Thioredoxin is a small redox protein whose active site carries the well-known Trp-Cys-Gly-Pro-Cys motif, and the surface around that motif sets an awkward problem for a binder. It offers one large aromatic side chain to cover, a few small hydrophobic patches, strands and loops whose backbone can accept a partner, and a scatter of acidic groups close by. A binder has to bury the greasy parts without stranding charge, and hold the backbone without clashing. The target here is the thioredoxin of Haloquadratum walsbyi, possibly one domain of it, and the binder is a nanobody. Everything below, structures and binding effects alike, comes from computation and not from the bench.

The target sequence: MTVKLLDFYADWCGPCKTQDPILDELESDYNEVAFEKIDVDSKQDIANQYEVRSLPTVVIENDDGVVDRFIGVTQREDIETAIQQAL

The starting nanobody: QVQLQESGGGLVQAGGSLRLSCAASGSTSNIYMRGWYRQAPGKQRELVAHSFSPDNTNYADSVKGRFTISRDNAKNTVYLQMNSLKPEDTAVYYCNAAVWITPDVYEIYWGQGTQVTVSS

Backbone model:
């Protein structure tokens, strides 16, 4: 399975900055996962496509579609479980 | 829940001015950010301006010096004063608000949009 993690954020979003180091650590541990940062202020089409209405939002998807979605600052353990389910 | 209603759009000649309004109602005490965005035909919605406080505002480069965001807190209303309008400013203009739900999450609310048409 090809796995993506989409990190929806905005530069003005304080909680998004709390989420960043958690995602950075996961990216270094999961070379097989494509991590994409989506700035909702410049990529509105992608934010609309995934129906993102809250920040921060993390979406995990694979070849079959969206596997899981996390709204708000989410701890490594929950995101890692979703990555494992998607692989 | 926050409800947003835009008004003030219309048809204007190039070089002209319009002022848009966005009234907020509902649970407005936790609003963190008020913004204006626009979507031209065949294009994606793009940022025009943010307001976090009266002294903390940001503008897209394409509108700097021509557009001004302002607010009237007594009316829960933000404004977009648009001067020196150009045909490329033609778009549907949307206001939004980011609301603290918890320390860890903002929720984003959108208005329905108001059409601005700038004729050459």
């Amino acid at each position: 399975m090809t796995v993506k993690l989409l990190d929806f954020y905005a530069d003005w979003c304080g909680p998004c900055k709390t989420q960043d180091p958690i995602l950075d650590e996961l990216e270094s541990d999961y070379n097989e996962v494509a991590f994409e940062k989506i700035d909702v202020d410049s990529k509105q089409d992608i934010a609309n496509q995934y129906e993102v209405r809250s920040l921060p939002t993390v979406v995990i998807e694979n070849d079959d579609g969206v596997v899981d979605r996390f709204i708000g600052v989410t701890q490594r353990e929950d995101i890692e479980t979703a990555i494992q389910q998607a692989l | 829940q926050v409800q947003l209603q835009e008004s003030g759009g219309g048809l204007v000649q190039a070089g002209g001015s319009l002022r848009l309004s966005c009234a907020a109602s509902g649970s407005t005490s936790n609003i963190y950010m008020r913004g204006w965005y626009r979507q031209a035909p065949g294009k994606q919605r793009e940022l025009v301006a943010h307001s976090f406080s009266p002294d903390n505002t940001n503008y897209a480069d394409s509108v700097k010096g021509r557009f001004t965001i302002s607010r009237d807190n007594a009316k829960n209303t933000v404004y977009l004063q648009m001067n020196s309008l150009k045909p490329e400013d033609t778009a549907v203009y949307y206001c939004n608000a980011a609301v603290w739900i918890t320390p860890d999450v903002y929720e984003i609310y959108w208005g329905q949009g108001t059409q601005v048409t700038v004729s050459s």

In the starting model, the target's Trp12 is the hub. The binder's Tyr32 and Met33 from CDR1, Phe52 from CDR2, and Ala98 and Tyr106 from CDR3 all touch it. Further along CDR3, the backbones of Asp104, Tyr106 and Ile108 hydrogen-bond to the backbones of the target's Val73, Leu55 and Arg53. Framework residues Tyr37, Gln44 and Arg45 reach the target's Asp41, Asp45 and Gln44. Each mutant below is built on the running best, which at first is this starting design.

The first mutant is F52R, in CDR2. Note re F52R: it weakens predicted affinity for the target. Phe52 lies against the target's Trp12, while the modelled Arg52 makes no lasting contact with the target at all. A likely reason is that a charged, strongly hydrated side chain is a poor replacement for a hydrophobic one against this ring. The running best keeps Phe52.

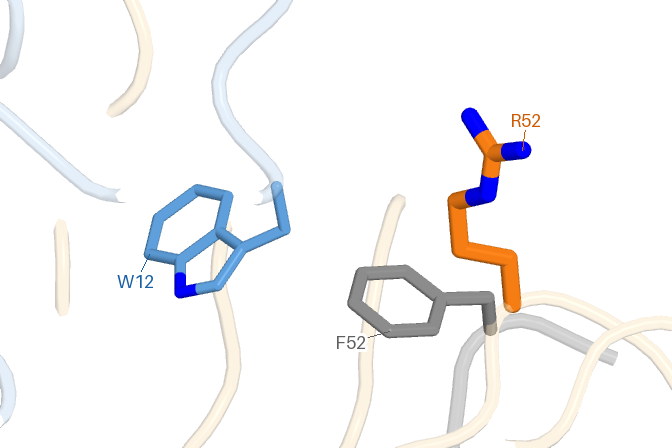
Close-up of F52R, with the old side chain in gray, the new one in orange and the target's Trp12 in blue. These views use one predicted model apiece and draw its polar contacts as dashes; the discussion ignores those that don't recur across predictions.

Next comes the double mutant A98G/V105F, both in CDR3. According to the prediction, the A98G/V105F variant binds the target far worse than the running best. Before the change, Ala98 touches the target's Trp12 and Val105 rests on its Gly72. Afterwards the model no longer settles on a trustworthy way of docking, so there are no new contacts to interpret. Glycine gives up a small hydrophobic contact and phenylalanine adds bulk, but nothing here says which matters more. Neither mutation is kept.

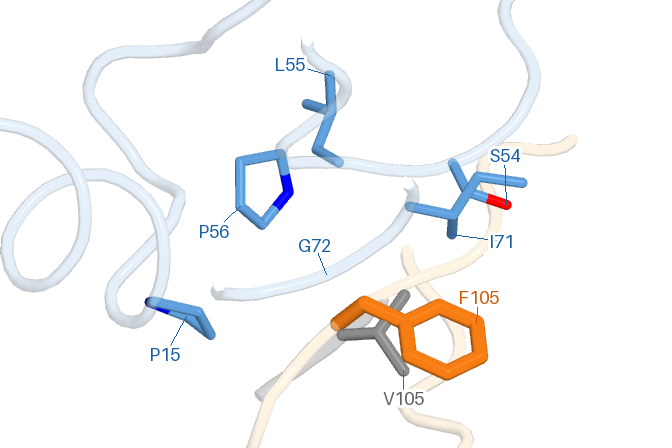
Close-up of V105F, with the target's Pro15, Ser54, Leu55, Pro56, Ile71 and Gly72.

The third mutant is D104M, in CDR3. For the binder in complex with the target, D104M is predicted to be a roughly affinity-neutral change. Asp104 hydrogen-bonds through its backbone to the backbone of the target's Val73 and also packs against that residue. Met104 does both as well. Since the backbone link does not depend on the side chain, it probably explains why so different a residue is tolerated. With no gain to show, the mutation is not carried forward.

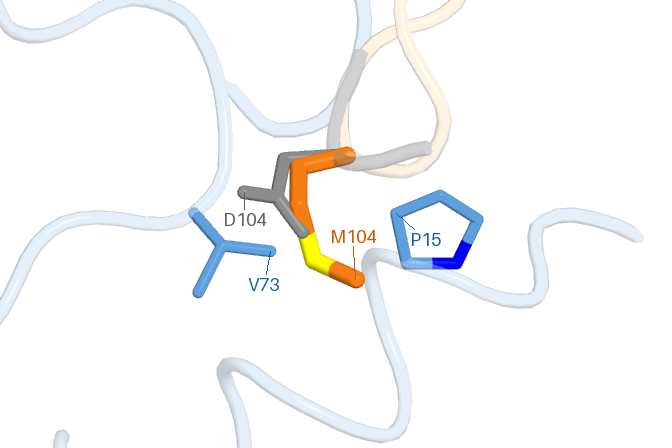
Close-up of D104M, with the target's Pro15 and Val73.

The same D104M then returns beside a CDR1 mutation, as M33I/D104M. It is through M33I/D104M that the binder is modified, and its predicted affinity for the target falls sharply. Met33 touches the target's Trp12 in the running best; in the mutant, the model offers no reliable placement for either new residue. Because D104M alone is about neutral, suspicion falls on M33I, perhaps because isoleucine is branched close to the backbone and less flexible than methionine. The running best still has Met33 and Asp104.

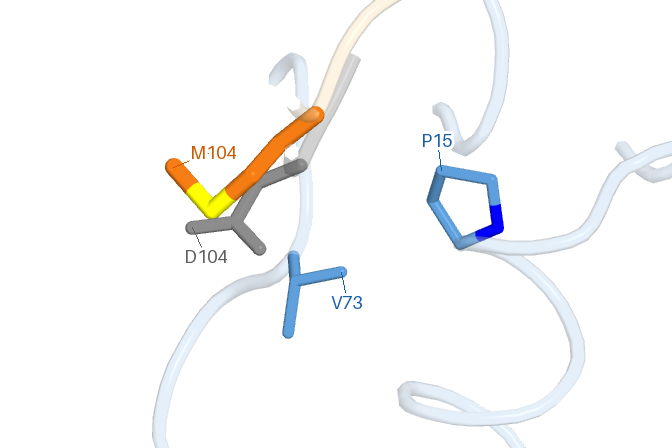
Close-up of D104M in the M33I/D104M mutant, with the target's Pro15 and Val73.

D104W puts a large aromatic at the same CDR3 position. Note re D104W: it leaves predicted affinity for the target about as is. Trp104 keeps the backbone hydrogen bond to the target's Val73 and the packing there, and it adds a contact with the target's Thr18. That extra contact brings no visible benefit, which fits a position where the backbone matters more than the side chain. Asp104 stays.

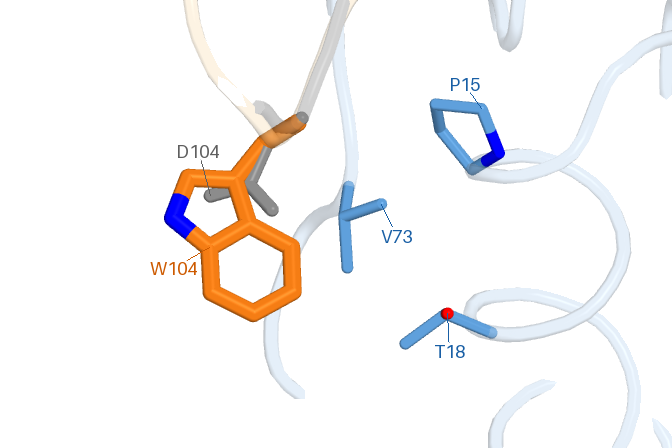
Close-up of D104W, with the target's Pro15, Thr18 and Val73.

I108K changes the far end of CDR3. According to the prediction, the I108K variant binds the target far worse than the running best. Ile108 pairs by backbone with the target's Arg53 and rests its side chain on Leu55. With lysine there, the modelled complex loses any dependable arrangement. The likely trouble is a positive charge placed where a hydrophobic side chain had met Leu55, with Arg53, also positive, next door. Ile108 is retained.

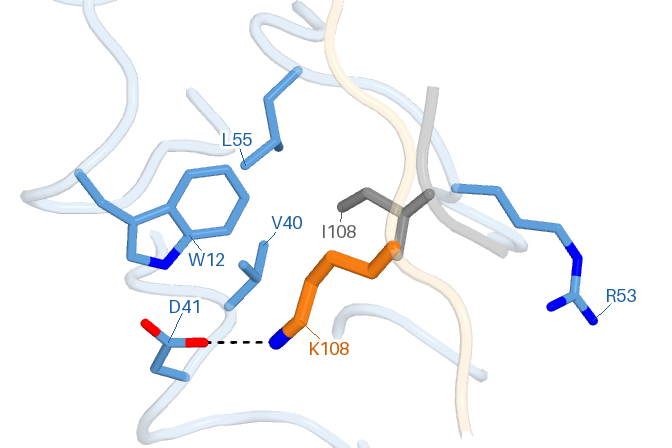
Close-up of I108K, with the target's Trp12, Val40, Asp41, Arg53 and Leu55.

The next mutant, M33K, returns to CDR1. For the binder in complex with the target, M33K is predicted to be an affinity-enhancing change. Met33 packs against the target's Trp12, and Lys33 does the same, so the list of contacts hardly accounts for the gain. One plausible reading is that lysine keeps a long, flexible chain for the ring while adding a positive charge that suits the acidic surroundings. M33K is carried forward, and the running best now has Lys33.

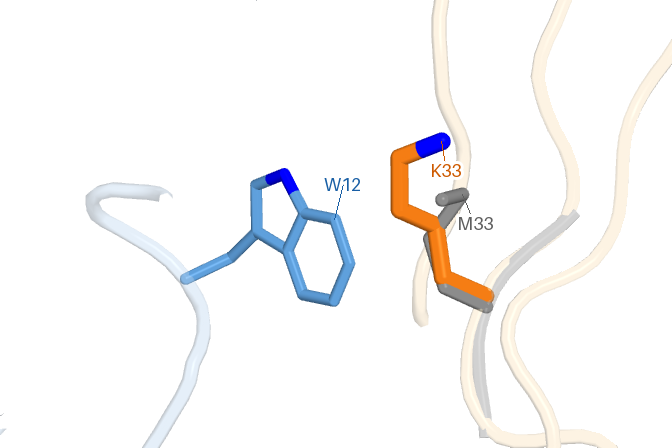
Close-up of M33K, with the target's Trp12.

K33F/V105S then alters that new lysine and a CDR3 valine together. It is through K33F/V105S that the binder is modified, and its predicted affinity for the target drops a long way. Lys33 had covered the target's Trp12 and Val105 its Gly72; the mutant's docking is too uncertain to read contacts from. Phenylalanine removes the charge and serine removes hydrophobic surface, and either could be to blame. Both positions revert to Lys33 and Val105.

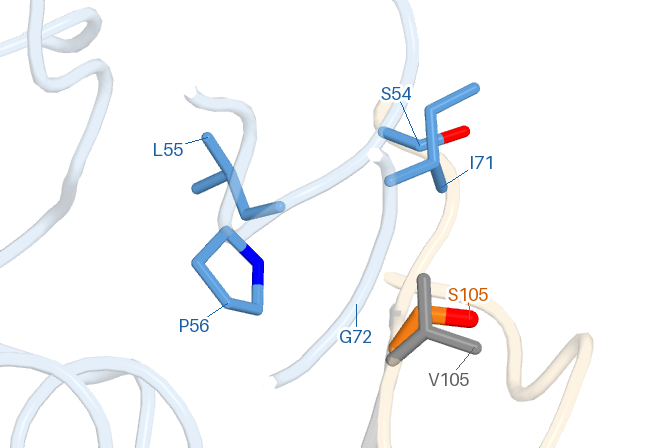
Close-up of V105S, with the target's Ser54, Leu55, Pro56, Ile71 and Gly72.

D104N makes a modest swap in CDR3, trading an acid for its neutral amide. Note re D104N: it leaves predicted affinity for the target roughly unchanged. Asn104 retains the backbone hydrogen bond to the target's Val73 and the packing on it. Elsewhere, the binder's Gln44 loses a hydrogen bond to the target's Asp45, apparently at little cost. Here too the side chain seems secondary to the backbone, and Asp104 remains.

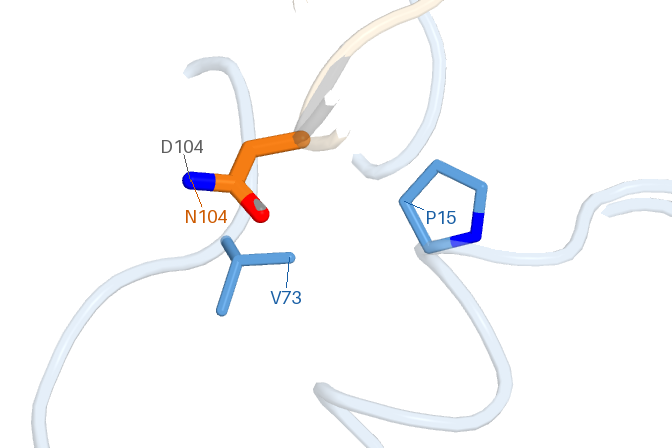
Close-up of D104N, with the target's Pro15 and Val73.

K33V tests a short, branched side chain in CDR1. According to the prediction, the K33V variant binds the target far worse than the running best. Val33 still touches the target's Trp12, as Lys33 does, and the binder's Val105 picks up the target's Ile71. But the binder's Gln44 loses its hold on the target's Asp45, and Tyr106 no longer meets Cys13. Valine is shorter and uncharged, which may be why contact with the ring is not enough. Lys33 stays.

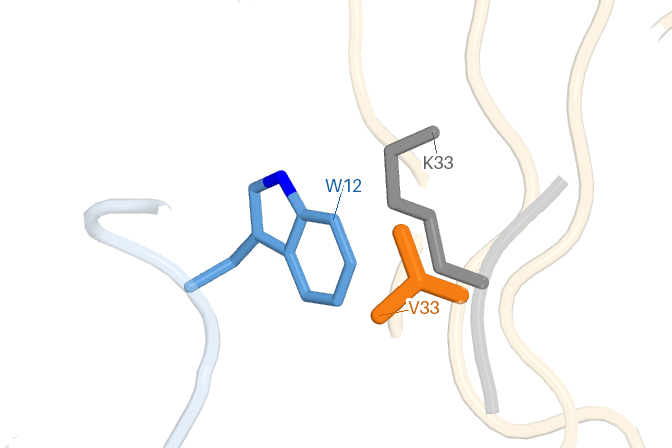
Close-up of K33V, with the target's Trp12.

K33L tries a longer hydrophobic side chain at the same place. For the binder in complex with the target, K33L is predicted to be an affinity-reducing change. Leu33 also packs on the target's Trp12, yet three contacts elsewhere disappear: the binder's Gln44 hydrogen bond to Asp45, the Asp104 backbone hydrogen bond to Val73, and Val105's contact with Gly72. As with valine, the missing positive charge is a reasonable suspect. The running best is unchanged.

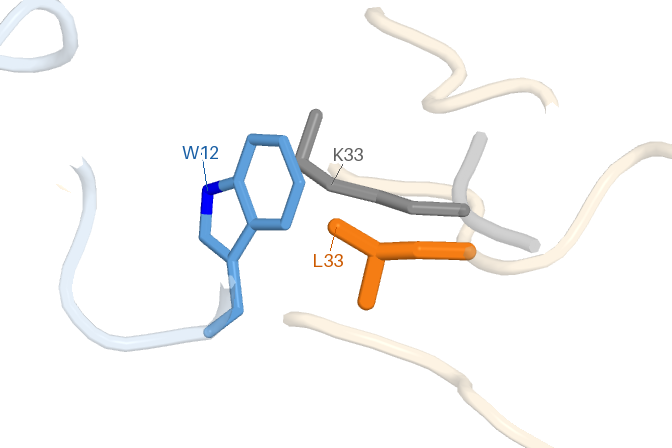
Close-up of K33L, with the target's Trp12.

F52L revisits CDR2 with a smaller, non-aromatic side chain. It is through F52L that the binder is modified, and its predicted affinity for the target holds about steady. Leu52 still covers the target's Trp12, while the binder's Leu47 gains a contact with Asp41 and His50 one with Trp12. Leucine remains hydrophobic, which arginine did not, and that may be what this spot requires. Phe52 is kept, as nothing is gained.

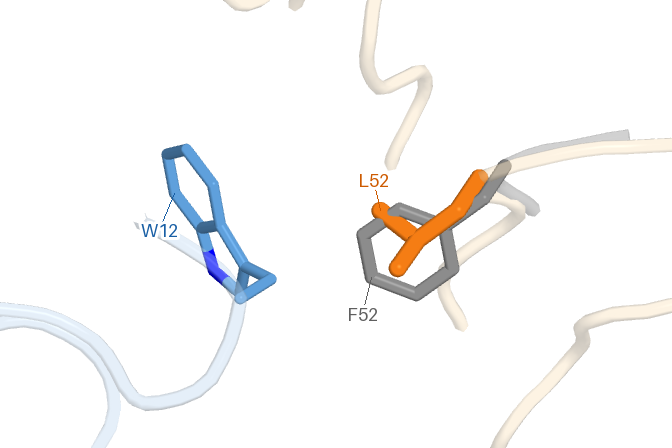
Close-up of F52L, with the target's Trp12.

H50Y, also in CDR2, introduces a tyrosine near the same ring. Note re H50Y: it weakens predicted affinity for the target. His50 only grazes the target's Trp12 and Asp41. Tyr50 packs properly on Trp12, but the binder's Tyr32 loses its own contact there. The larger aromatic may simply compete for a surface that is already occupied. His50 remains in the running best.

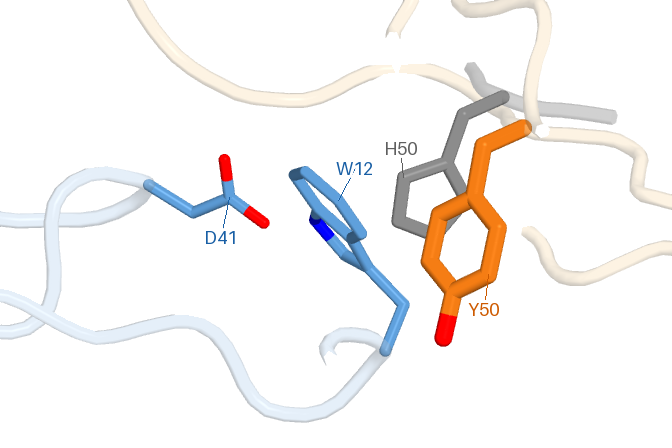
Close-up of H50Y, with the target's Trp12 and Asp41.

T102N lies in CDR3, away from the target. According to the prediction, the T102N variant binds the target better than the running best. Neither Thr102 nor Asn102 makes any lasting contact with the target, so the contacts do not explain the improvement. An effect on the loop itself is possible, but nothing here shows it. The mutation is carried forward all the same, and Asn102 joins Lys33.

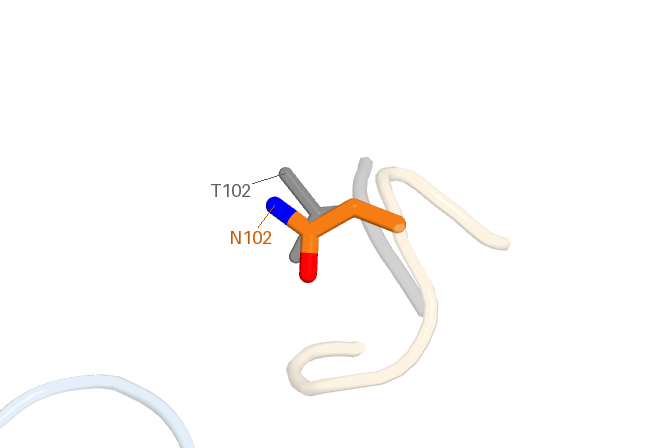
Close-up of T102N, where no target residue is near enough to be drawn.

Y106F/I108L changes two CDR3 residues at once. For the binder in complex with the target, Y106F/I108L is predicted to be an affinity-enhancing change. Phe106 keeps all that Tyr106 had: packing on the target's Trp12, Cys13 and Pro15, and the backbone hydrogen bond to Leu55. Leu108 likewise keeps Ile108's contacts with Trp12, Arg53 and Leu55, including the backbone pairing with Arg53. The binder's Trp100 now also packs on Pro15. Losing a polar hydroxyl in a greasy pocket may help, but the two mutations cannot be separated. Both are carried forward.

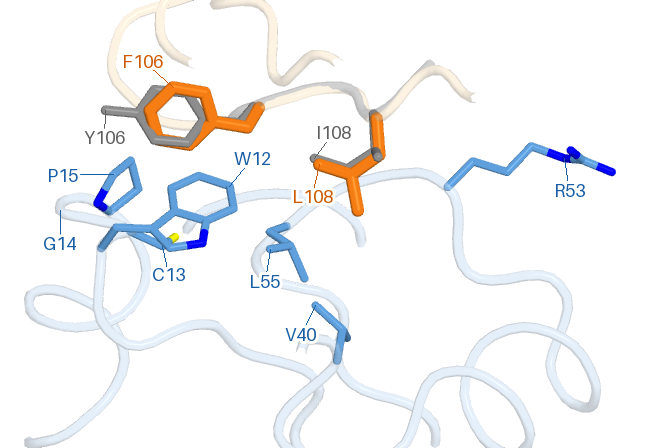
Close-up of Y106F/I108L, with the target's Trp12, Cys13, Gly14, Pro15, Val40, Arg53 and Leu55.

W100F trims that CDR3 tryptophan to a smaller aromatic. It is through W100F that the binder is modified, and its predicted affinity for the target falls. Trp100 and Phe100 both pack on the target's Pro15, so the type of contact survives. Phenylalanine has less surface to offer, which may account for the loss. Trp100 stays.

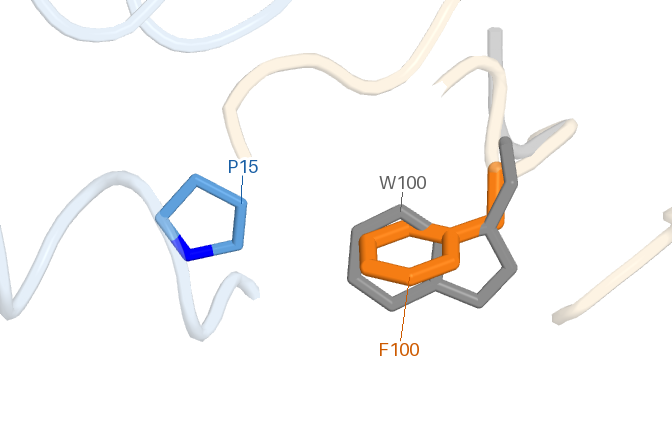
Close-up of W100F, with the target's Pro15.

D104N/F106P pairs a familiar mutation with a new one in CDR3. Note re D104N/F106P: together they greatly weaken predicted affinity for the target. Phe106 packs on the target's Trp12, Cys13 and Pro15 and hydrogen-bonds by backbone to Leu55; in the mutant, no position for the loop can be trusted. D104N was about neutral by itself in an earlier background, so F106P is the likelier cause. Proline has no backbone N-H to give and lacks an aromatic ring. Neither mutation is kept.

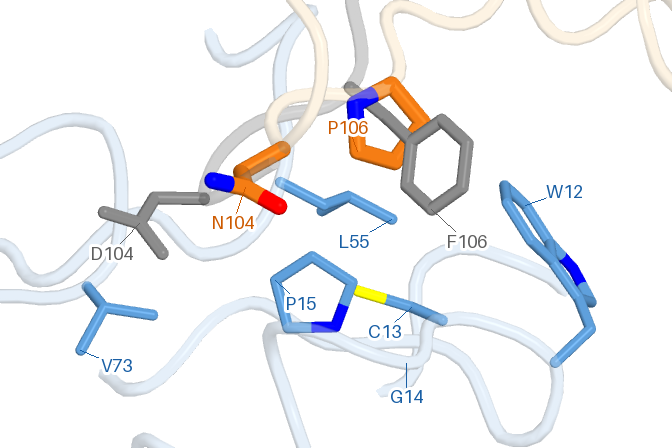
Close-up of D104N/F106P, with the target's Trp12, Cys13, Gly14, Pro15, Leu55 and Val73.

The last mutant is K33R/F106S, spanning CDR1 and CDR3. According to the prediction, the K33R/F106S variant binds the target far worse than the running best. Arg33 still packs on the target's Trp12. Ser106 keeps the backbone hydrogen bond to Leu55 but loses the packing on Trp12, Cys13 and Pro15, and the binder's Trp100 lets go of Pro15 too. A small polar side chain cannot fill the space of a phenyl ring, which probably matters most, though K33R is never tested alone. The running best stands.

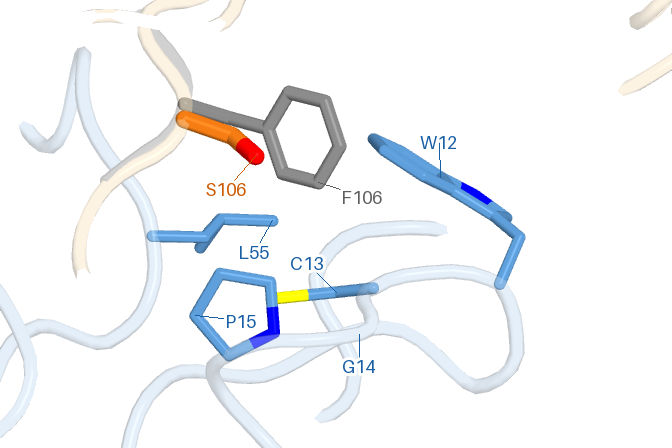
Close-up of F106S in the K33R/F106S mutant, with the target's Trp12, Cys13, Gly14, Pro15 and Leu55.

The overall best is therefore the design carrying M33K, T102N, Y106F and I108L, predicted to bind far better than the starting nanobody.

The final nanobody: QVQLQESGGGLVQAGGSLRLSCAASGSTSNIYKRGWYRQAPGKQRELVAHSFSPDNTNYADSVKGRFTISRDNAKNTVYLQMNSLKPEDTAVYYCNAAVWINPDVFELYWGQGTQVTVSS

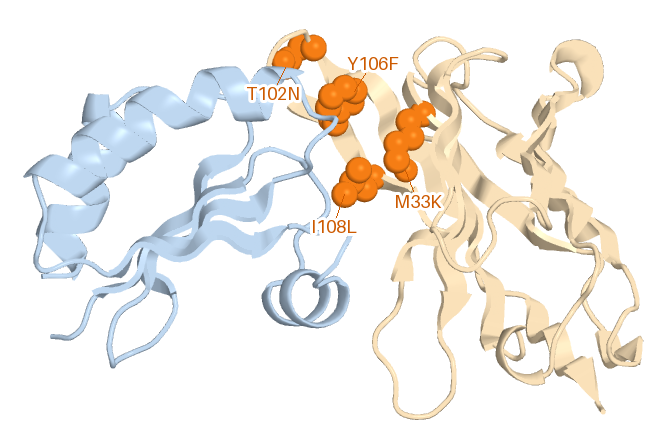
The whole final complex, with the target in pale blue, the binder in pale orange and the side chains that differ from the start as orange spheres.

What this target wants, as far as the predictions go, is a hydrophobic cover over its Trp12 and a CDR3 backbone that stays paired with its Arg53, Leu55 and Val73. At binder position 106 they favor an aromatic side chain; serine and proline both appear in mutants that fare far worse, although each came with a partner. Position 108 favors a hydrophobic residue, isoleucine or leucine, and lysine should be avoided. Position 100 favors tryptophan over phenylalanine.

Position 33 favors lysine. Leucine and valine both keep the contact with Trp12 and still lose predicted affinity, so touching the ring is not sufficient there; isoleucine and phenylalanine look poor too, but only in combinations. Position 52 accepts phenylalanine or leucine and not arginine, and position 50 is better left as histidine than made tyrosine. Position 104 tolerates aspartate, asparagine, methionine or tryptophan, provided the backbone can still reach Val73. Positions 98 and 105 are best left as alanine and valine, since their changes were only tried in pairs that failed badly. Asparagine at 102 is favored for reasons the contacts do not reveal.